# Reading a minibinder interface, mutant by mutant

The target is bacterial ribosomal RNA large subunit methyltransferase H.

Target sequence: MRVTIAAIGKAKPGILRDLYRHYAERSRWPVVLKEMEVKAKLPAPEMMAREAALLLEAVPSGARLVALDERGRDLSSADLAATLGGWRDGGTGDIAFVIGGADGLDENVRRQADLLLAFGRATWPHMMVRGMLAEQLYRAQQILAGHPYHRE

Starting binder: DEMRRRILELLDAQLEVFEAQARGEDVRGLIREAQAMLRELEENANEDERVFLRYDRGNLERAVAAQ

Predicted structure:
């Protein structure tokens, strides 16, 4: 199962990029990070719409779509593992996670998502969310690997 | 830098807690060690590092709650 992380913002060297790399490099699933940004300064609704177009273009055809959204479901690591495992076992080859910019995700992306996912109720800098996601993906892999029935 | 290295060590300690907990092992000692590392780092963290450590603190709080 292949994972695409499409994220607004290009990480500079520093602790937030280190967080992402620390977990992504441990991943047994192929994980690709696609970073993108809108160069123009626009009002928030227009910025979000342009960012959404970039994010959706990065989603592989036929992929399950997971949108990172503060109003999404705050799943436990076990629940997230069960969701990802269920999709894999059902024949899903690609999962795409999309992370919006500082202004958040456009409604069009949210409506297309198979899952809206949150990391608790706190607001996190958008540049940090990708690293938090990489950690949760690593935890999900460990949970699924600990279940002999799911190792197949 | 030294602060960055120590933060990465805290990440490894948190993973050890999570992995042991998933195996059903007693993680109280591992949690206390990770909490001590976290407290020490929080004393000297800059703004960006504090955001990162707040995330780590949340993870450890969830590990305690799962006991």
């Amino acid at each position: 199962m292949r994972v695409t992380i499409a994220a607004i913002g290009k990480a500079k060297p520093g602790i937030l990029r280190d967080l992402y790399r620390h977990y992504a490099e441990r991943s047994r699933w192929p994980v690709v990070l696609k970073e993108m940004e809108v160069k123009a300064k626009l009002p928030a609704p227009e910025m979000m719409a342009r960012e959404a177009a970039l994010l959706l273009e990065a989603v592989p055809s036929g992929a399950r779509l997971v949108a990172l959204d503060e109003r999404g479901r705050d799943l436990s690591s076990a629940d997230l593992a069960a969701t990802l495992g269920g999709w894999r076992d059902g024949g899903t080859g690609d999962i795409a996670f999309v992370i919006g910019g500082a202004d958040g995700l456009d409604e069009n992306v949210r409506r297309q998502a198979d899952l809206l996912l949150a990391f608790g109720r706190a607001t996190w800098p958008h540049m940090m969310v990708r690293g938090m996601l990489a950690e949760q993906l690593y935890r999900a892999q460990q949970i699924l690997a600990g279940h002999p029935y799911h190792r197949e | 830098d030294e602060m960055r290295r120590r933060i990465l060590e805290l990440l490894d300690a948190q993973l050890e807690v999570f992995e042991a907990q998933a195996r059903g092992e007693d993680v109280r000692g591992l949690i206390r060690e990770a909490q001590a590392m976290l407290r020490e780092l929080e004393e000297n963290a800059n703004e960006d590092e504090r955001v990162f450590l707040r995330y780590d603190r949340g993870n450890l709080e969830r590990a305690v709650a799962a006991q």

All structures and binding outcomes here are computed predictions, untested by experiment.

## Helices 1 and 3

What does p.Tyr55Asn + p.Asn59Gly do to the binder's helix 3? Tyr55 lies against target Trp124, Met128, Met132 and Glu135, and both it and Asn59 hydrogen-bond to that glutamate. The mutant ranks far worse than the start, which remains the working design. No reliable pose emerges. Losing the ring, the hydrogen bonds or both could be responsible.

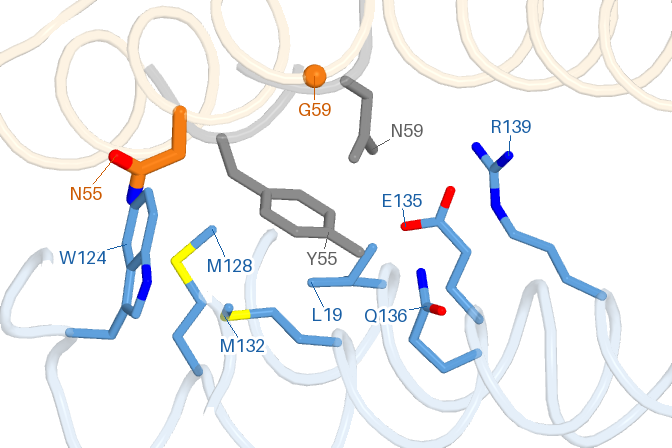
The p.Tyr55Asn + p.Asn59Gly mutant is overlaid on the earlier pose, with old side chains gray, new ones orange and target residues, including Trp124 and Glu135, blue. The close-ups each come from a single predicted structure, whose polar contacts are dashed; a bond that most other predictions lack is treated as absent in the text.

How does helix 1 respond to p.Asp12Phe + p.Leu15Glu? Binder Asp12 hydrogen-bonds to target His22 and forms a salt bridge with Arg26, while Leu15 touches target Tyr23, Arg26 and Tyr138. Predicted binding is far weaker, and the binder's placement is uncertain. Phenylalanine cannot replace aspartate's polar bonds, though the glutamate may also contribute.

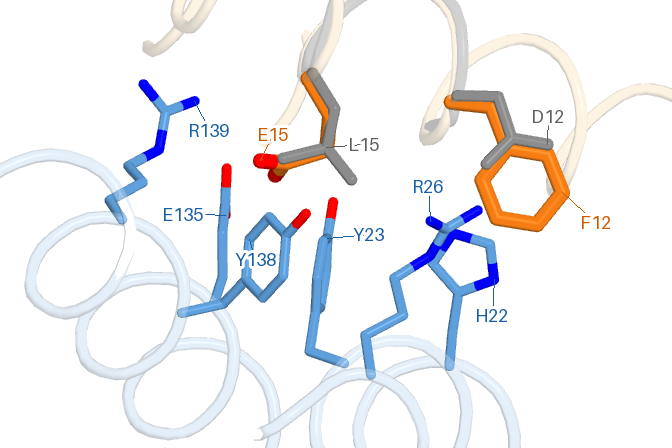
An overlay on the earlier pose shows p.Asp12Phe + p.Leu15Glu near target His22, Tyr23 and Arg26.

What about p.Val51Asn, where helix 3 rests on target Pro125? This mutant ranks worse and has no dependable pose. A polar amide is probably a poor partner for proline's nonpolar ring.

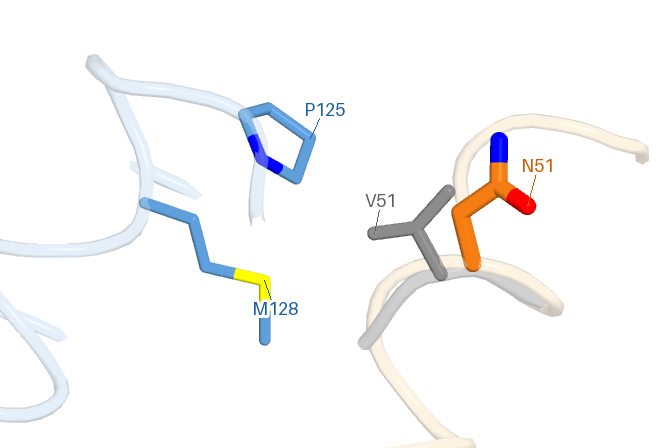
Laid onto the earlier pose, p.Val51Asn appears beside target Pro125 and Met128.

What happens when p.Asn59Tyr replaces a hydrogen-bond partner of target Glu135? Predicted binding weakens. The new contacts are unresolved, but tyrosine may be too long for the space asparagine occupies.

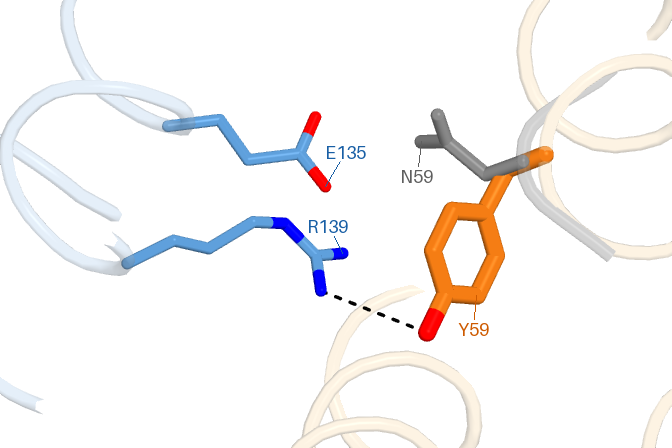
The p.Asn59Tyr mutation is shown with target Glu135 and Arg139.

## Along helix 1

Does p.Ala22Leu matter, at a position with no consistent target contact? The mutant ranks far better and becomes the working design. Leu22 reaches target Gln142 and His147, and binder Phe18 now meets Gln142 too, although binder Arg54 leaves target Trp124. The longer nonpolar side chain probably extends the interface to a surface alanine cannot reach.

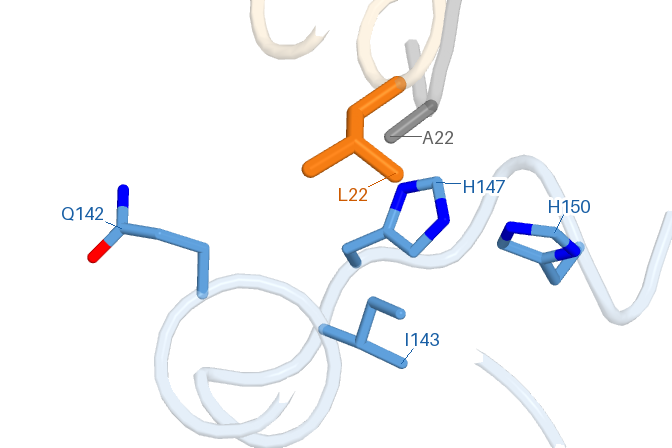
Target Gln142, Ile143 and His147 are drawn around p.Ala22Leu.

How does p.Arg4Pro + p.Gln14Leu fare? Binder Arg4 touches target Gly14 and forms a salt bridge with Asp18, while Gln14 only grazes target Arg139. Predicted binding is far weaker, with no clear pose. Proline removes the charge and can disrupt a helix, making it a plausible cause, but neither mutation is tested alone.

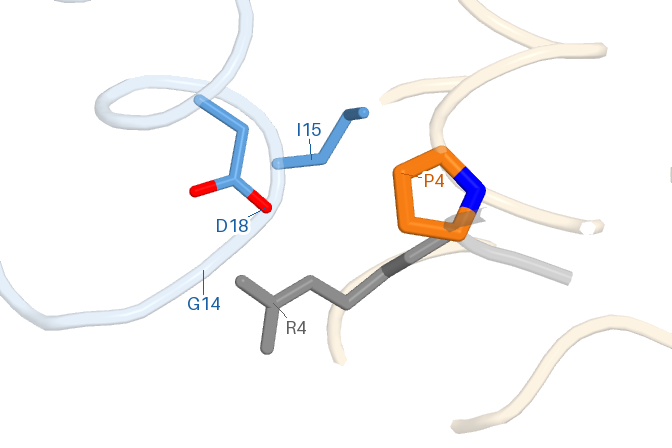
The p.Arg4Pro mutation appears with target Gly14, Ile15 and Asp18.

What if p.Leu15Lys replaces the leucine lying against target Tyr23, Arg26 and Tyr138? The ranking is about the same, so leucine stays. Lysine still touches Tyr138 and Arg26, despite sharing the latter's positive charge. Binder Asp12 loses its salt bridge and Leu11 leaves target Tyr23, but added packing by binder Val51 and Arg54 may compensate.

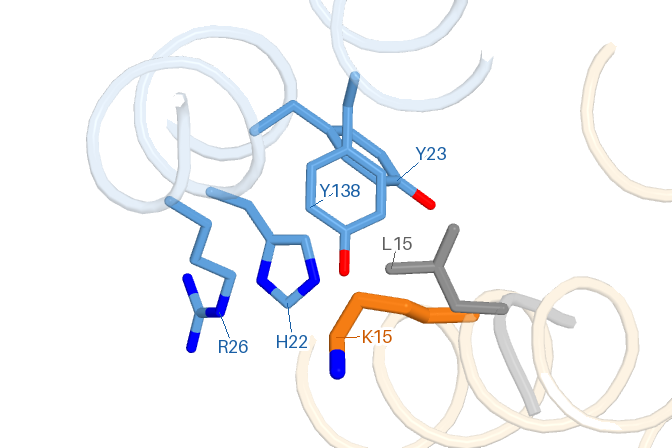
This view shows p.Leu15Lys among target His22, Tyr23, Arg26 and Tyr138.

What comes of p.Asp12Asn + p.Glu19Asp? Binder Asp12 bonds to target His22 and Arg26, and Glu19 hydrogen-bonds to target Tyr138. The mutant ranks far worse. Asn12 hydrogen-bonds to both old partners, Asp19 bonds to target Tyr138 and Gln142, and binder Leu15 loses Arg26. The missing salt bridge may contribute, but p.Leu15Lys loses it with little effect, so that explanation is incomplete.

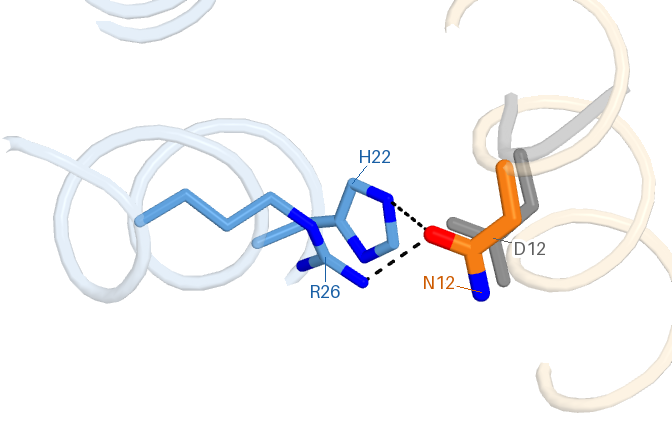
The p.Asp12Asn mutation is drawn beside target His22 and Arg26.

## Around target Gln142 and Trp124

How does p.Leu22Phe compare with the leucine touching target Gln142 and His147? Predicted binding becomes far weaker, and the binder cannot be placed reliably. A rigid aromatic ring may fit poorly on a surface that accommodates leucine.

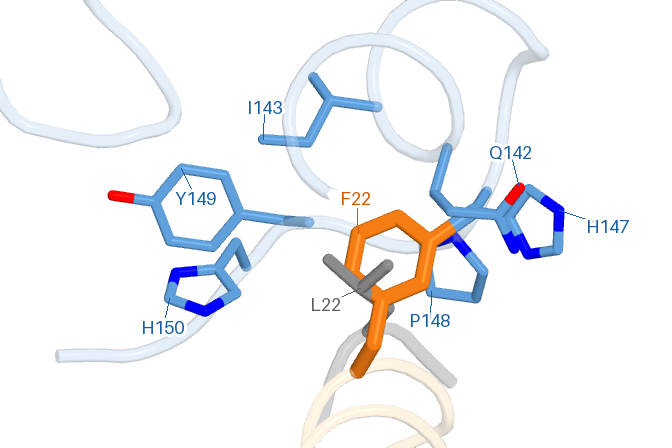
Target Gln142, Ile143 and His147 through His150 frame p.Leu22Phe.

And p.Leu22Arg + p.Tyr55Phe? This replaces the same leucine along with the tyrosine that packs around target Trp124 and hydrogen-bonds to Glu135. The mutant ranks far worse. The pose shifts, with Arg22 merely brushing target Gln142, Ile143 and Gly146. Phe55 keeps the ring's packing but lacks the hydroxyl needed for the hydrogen bond. Either change could account for the drop.

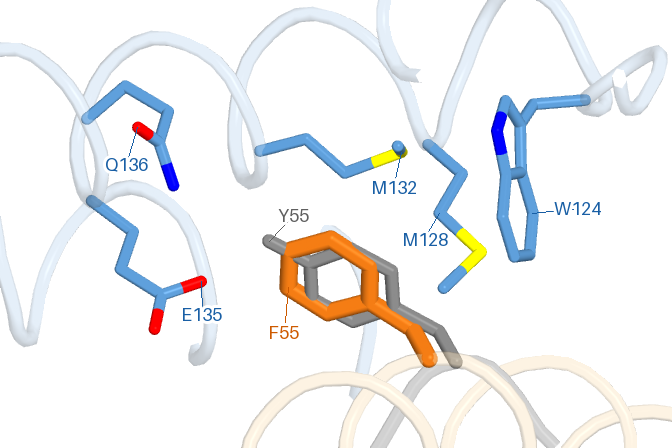
The p.Tyr55Phe mutation is shown with target Trp124, Met128, Met132 and Glu135.

## From target Tyr23 across to Ile143

What does p.Leu15Asp do where leucine meets target Tyr23, Arg26 and Tyr138? Predicted binding is stronger, and the mutation joins Leu22 in the working design. Asp15 packs against target Tyr23 and hydrogen-bonds to it and His22, which binder Asp12 releases. Binder Gln14 gains hydrogen bonds to target Tyr23 and Glu135. This network seems to outweigh having Asp15 near the negatively charged Glu135.

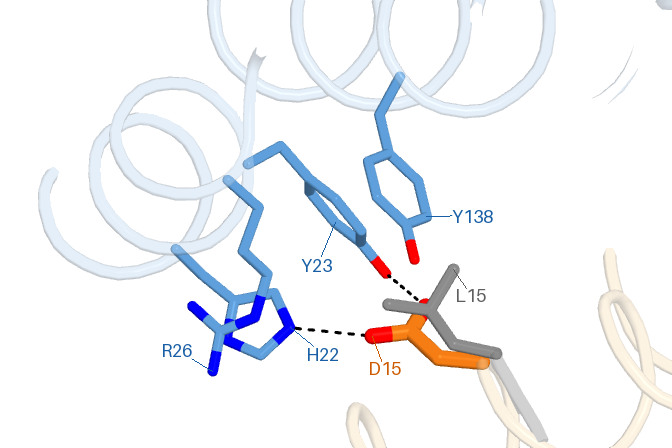
Here p.Leu15Asp appears with target His22, Tyr23, Arg26 and Tyr138.

How does p.Phe18Thr perform, replacing a ring that lies across target Arg139, Gln142 and Ile143? Predicted binding is essentially unchanged, and Phe18 stays. Threonine touches and hydrogen-bonds to Arg139, while binder Gln14 loses its hydrogen bonds. The new bond, and relief of the repulsion between binder Asp15 and target Glu135, may offset the losses.

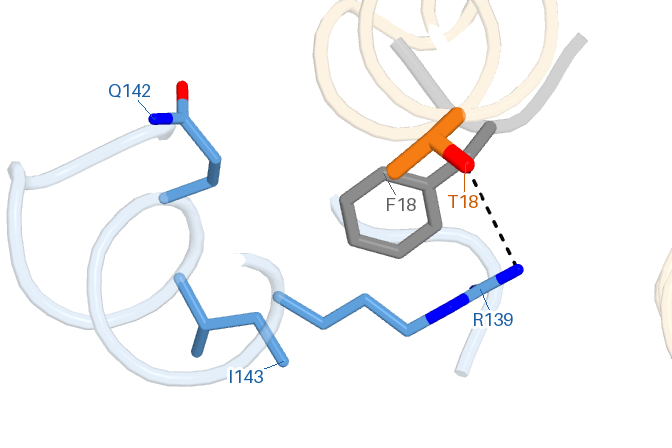
Target Arg139, Gln142 and Ile143 accompany p.Phe18Thr.

What follows from p.Leu11His, at a leucine nestled against target Leu19, His22 and Tyr23? The mutant ranks far worse and yields no trustworthy pose. Burying a polar ring in place of a hydrocarbon side chain is probably costly here.

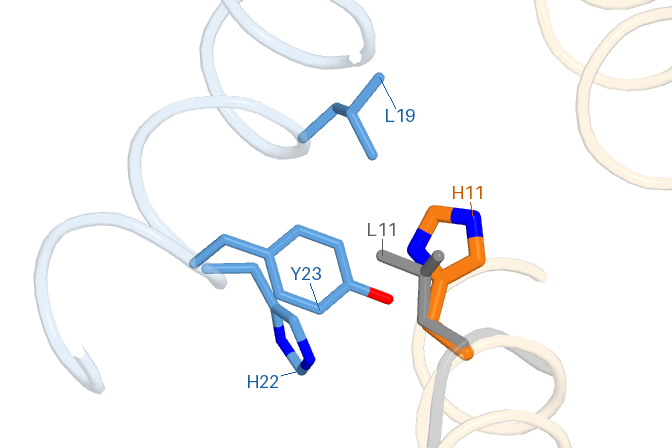
The p.Leu11His mutant is overlaid on the earlier pose beside target Leu19, His22 and Tyr23.

Where does p.Leu22His + p.Glu49Met land? Binder Leu22 now contacts target Gln142 and Ile143, while Glu49 on helix 3 scarcely reaches target Ile15. Predicted binding is far weaker. The new histidine keeps only Ile143, and Met49 settles against Ile15. Binder Asp15 gains a salt bridge to target Arg26, but binder Gln14 loses its hydrogen bonds and Leu11 some packing. The losses may dominate, though neither mutation can be singled out.

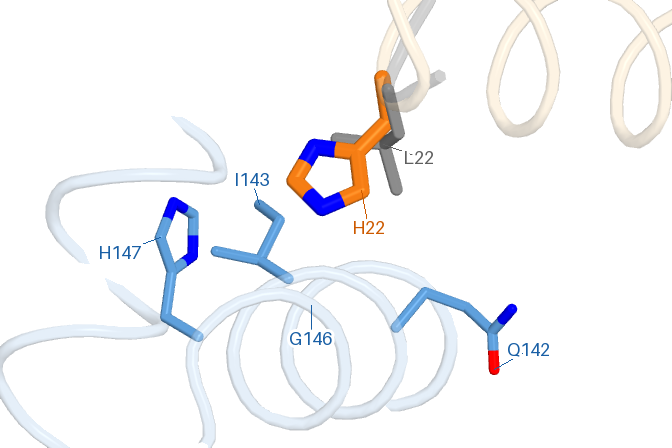
The p.Leu22His mutation is drawn with target Gln142, Ile143 and His147.

## Helix 3 and its neighbors on helix 1

What is the effect of p.Phe18Asp + p.Tyr55Leu? Binder Phe18 covers target Arg139, Gln142 and Ile143, and Tyr55 engages target Trp124, Met128, Met132 and Glu135. The mutant ranks far worse, with no settled pose. Since threonine is tolerated at binder position 18, losing that ring seems a less likely cause than adding a charge there or removing Tyr55.

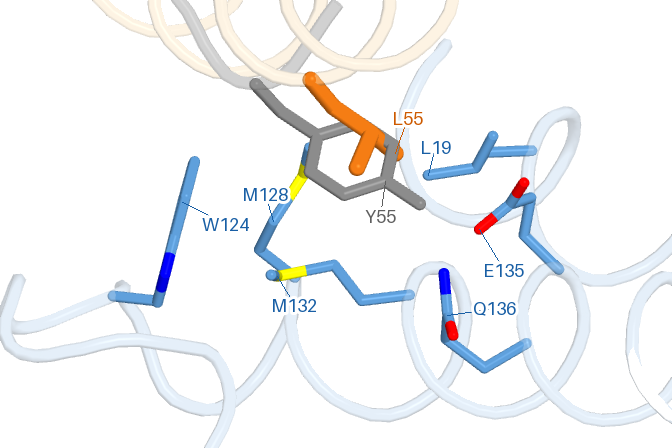
This close-up shows p.Tyr55Leu near target Trp124, Met128, Met132 and Glu135.

What happens with p.Val51Ala + p.Phe52Val? Binder Val51 touches target Pro125 and Met128, and Phe52 touches target Ile15 and Leu19. Predicted binding is far stronger, and both mutations enter the working design. Ala51 keeps Pro125, while Val52 meets Ile15 and Met128. Binder Arg4, Asp48 and Glu49 gain packing against target Asp18, Leu16 and Ile15, respectively. Smaller side chains may let the helix seat more closely, though the credit belongs to the pair.

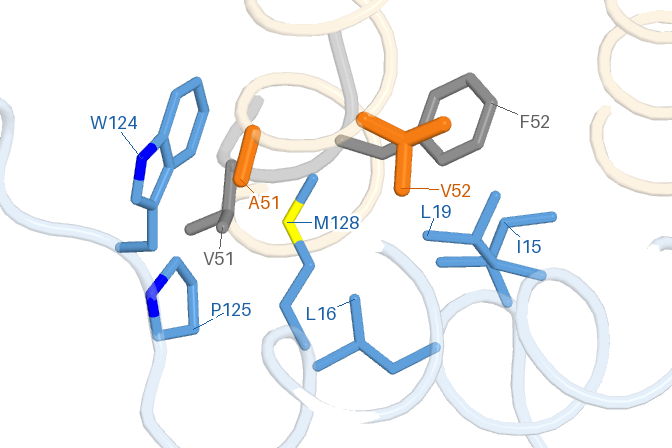
Target Ile15, Leu19, Pro125 and Met128 are shown around p.Val51Ala + p.Phe52Val.

Does p.Asp48Glu make a difference where aspartate leans on target Leu16? The ranking hardly moves, and Asp48 is retained. Glutamate touches the same leucine, suggesting that either length of acidic side chain fits.

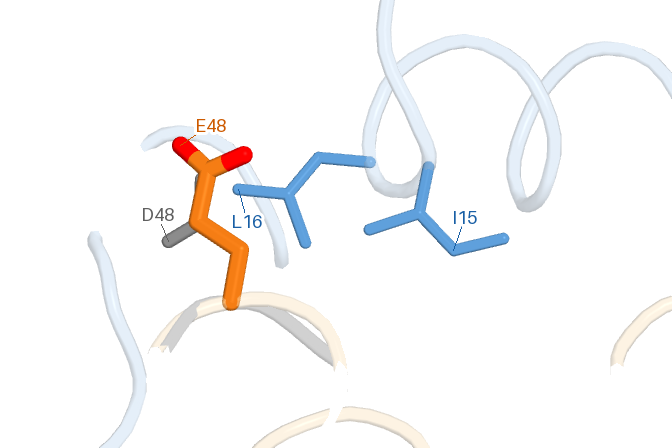
The p.Asp48Glu mutation appears beside target Ile15 and Leu16.

How does p.Phe18Met + p.Leu22Arg turn out? Both old residues touch target Gln142 and Ile143, and Phe18 also reaches target Arg139. Predicted binding stays about level, leaving the working design unchanged. Met18 lies against target Tyr138 and Arg139, while Arg22 hydrogen-bonds to target Gln142 and touches Ala145 and Gly146. These flexible side chains may make up for the lost contacts, which include the bond from binder Asn59 to target Glu135.

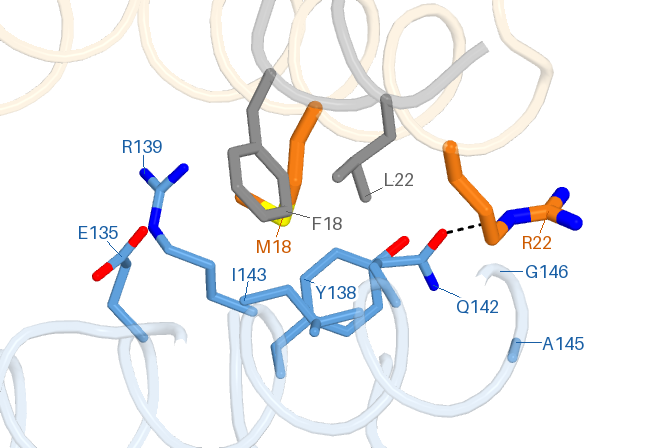
The p.Phe18Met + p.Leu22Arg mutant is shown with target Tyr138, Arg139, Gln142 and Ala145.

## The whole interface

The best design carries p.Leu15Asp + p.Ala22Leu + p.Val51Ala + p.Phe52Val. It ranks far better than the start, and its interface is predicted with confidence.

Final binder: DEMRRRILELLDAQDEVFEAQLRGEDVRGLIREAQAMLRELEENANEDERAVLRYDRGNLERAVAAQ

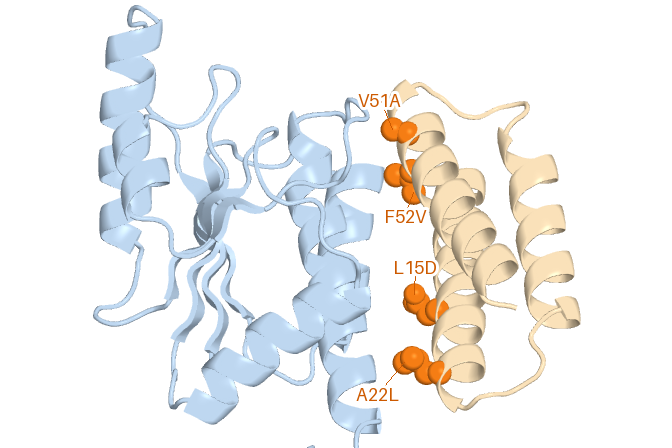
The final complex has the target in pale blue, the binder in pale orange and side chains that differ from the start as orange spheres.

On binder helix 1, the predictions favor a polar network flanked by leucines. Leu11 packs against target Leu19 and His22, and Leu22 against target Gln142 and Ile143. Between them, binder Gln14 and Asp15 supply hydrogen bonds around target Tyr23, and Glu19 bonds to target Tyr138. Binder Arg4 and Asp12 pair with target Asp18 and Arg26, though their individual value is untested. Position 18 is more forgiving, accepting phenylalanine, threonine, or methionine together with Arg22.

On helix 3, the predictions favor compact nonpolar residues at 51 and 52, facing target Pro125, Ile15 and Met128. They also favor keeping Asn59 and Tyr55 beside target Glu135, where the tyrosine offers both a hydrogen bond and aromatic packing. Every mutant lacking Tyr55 ranks far worse, although each carries a second mutation.

The clearest things to avoid in the binder, by these predictions, are histidine at 11, phenylalanine at 22, asparagine at 51 and tyrosine at 59. Proline at 4 and replacements for Asp12 are also suspect, on the evidence of paired mutations only.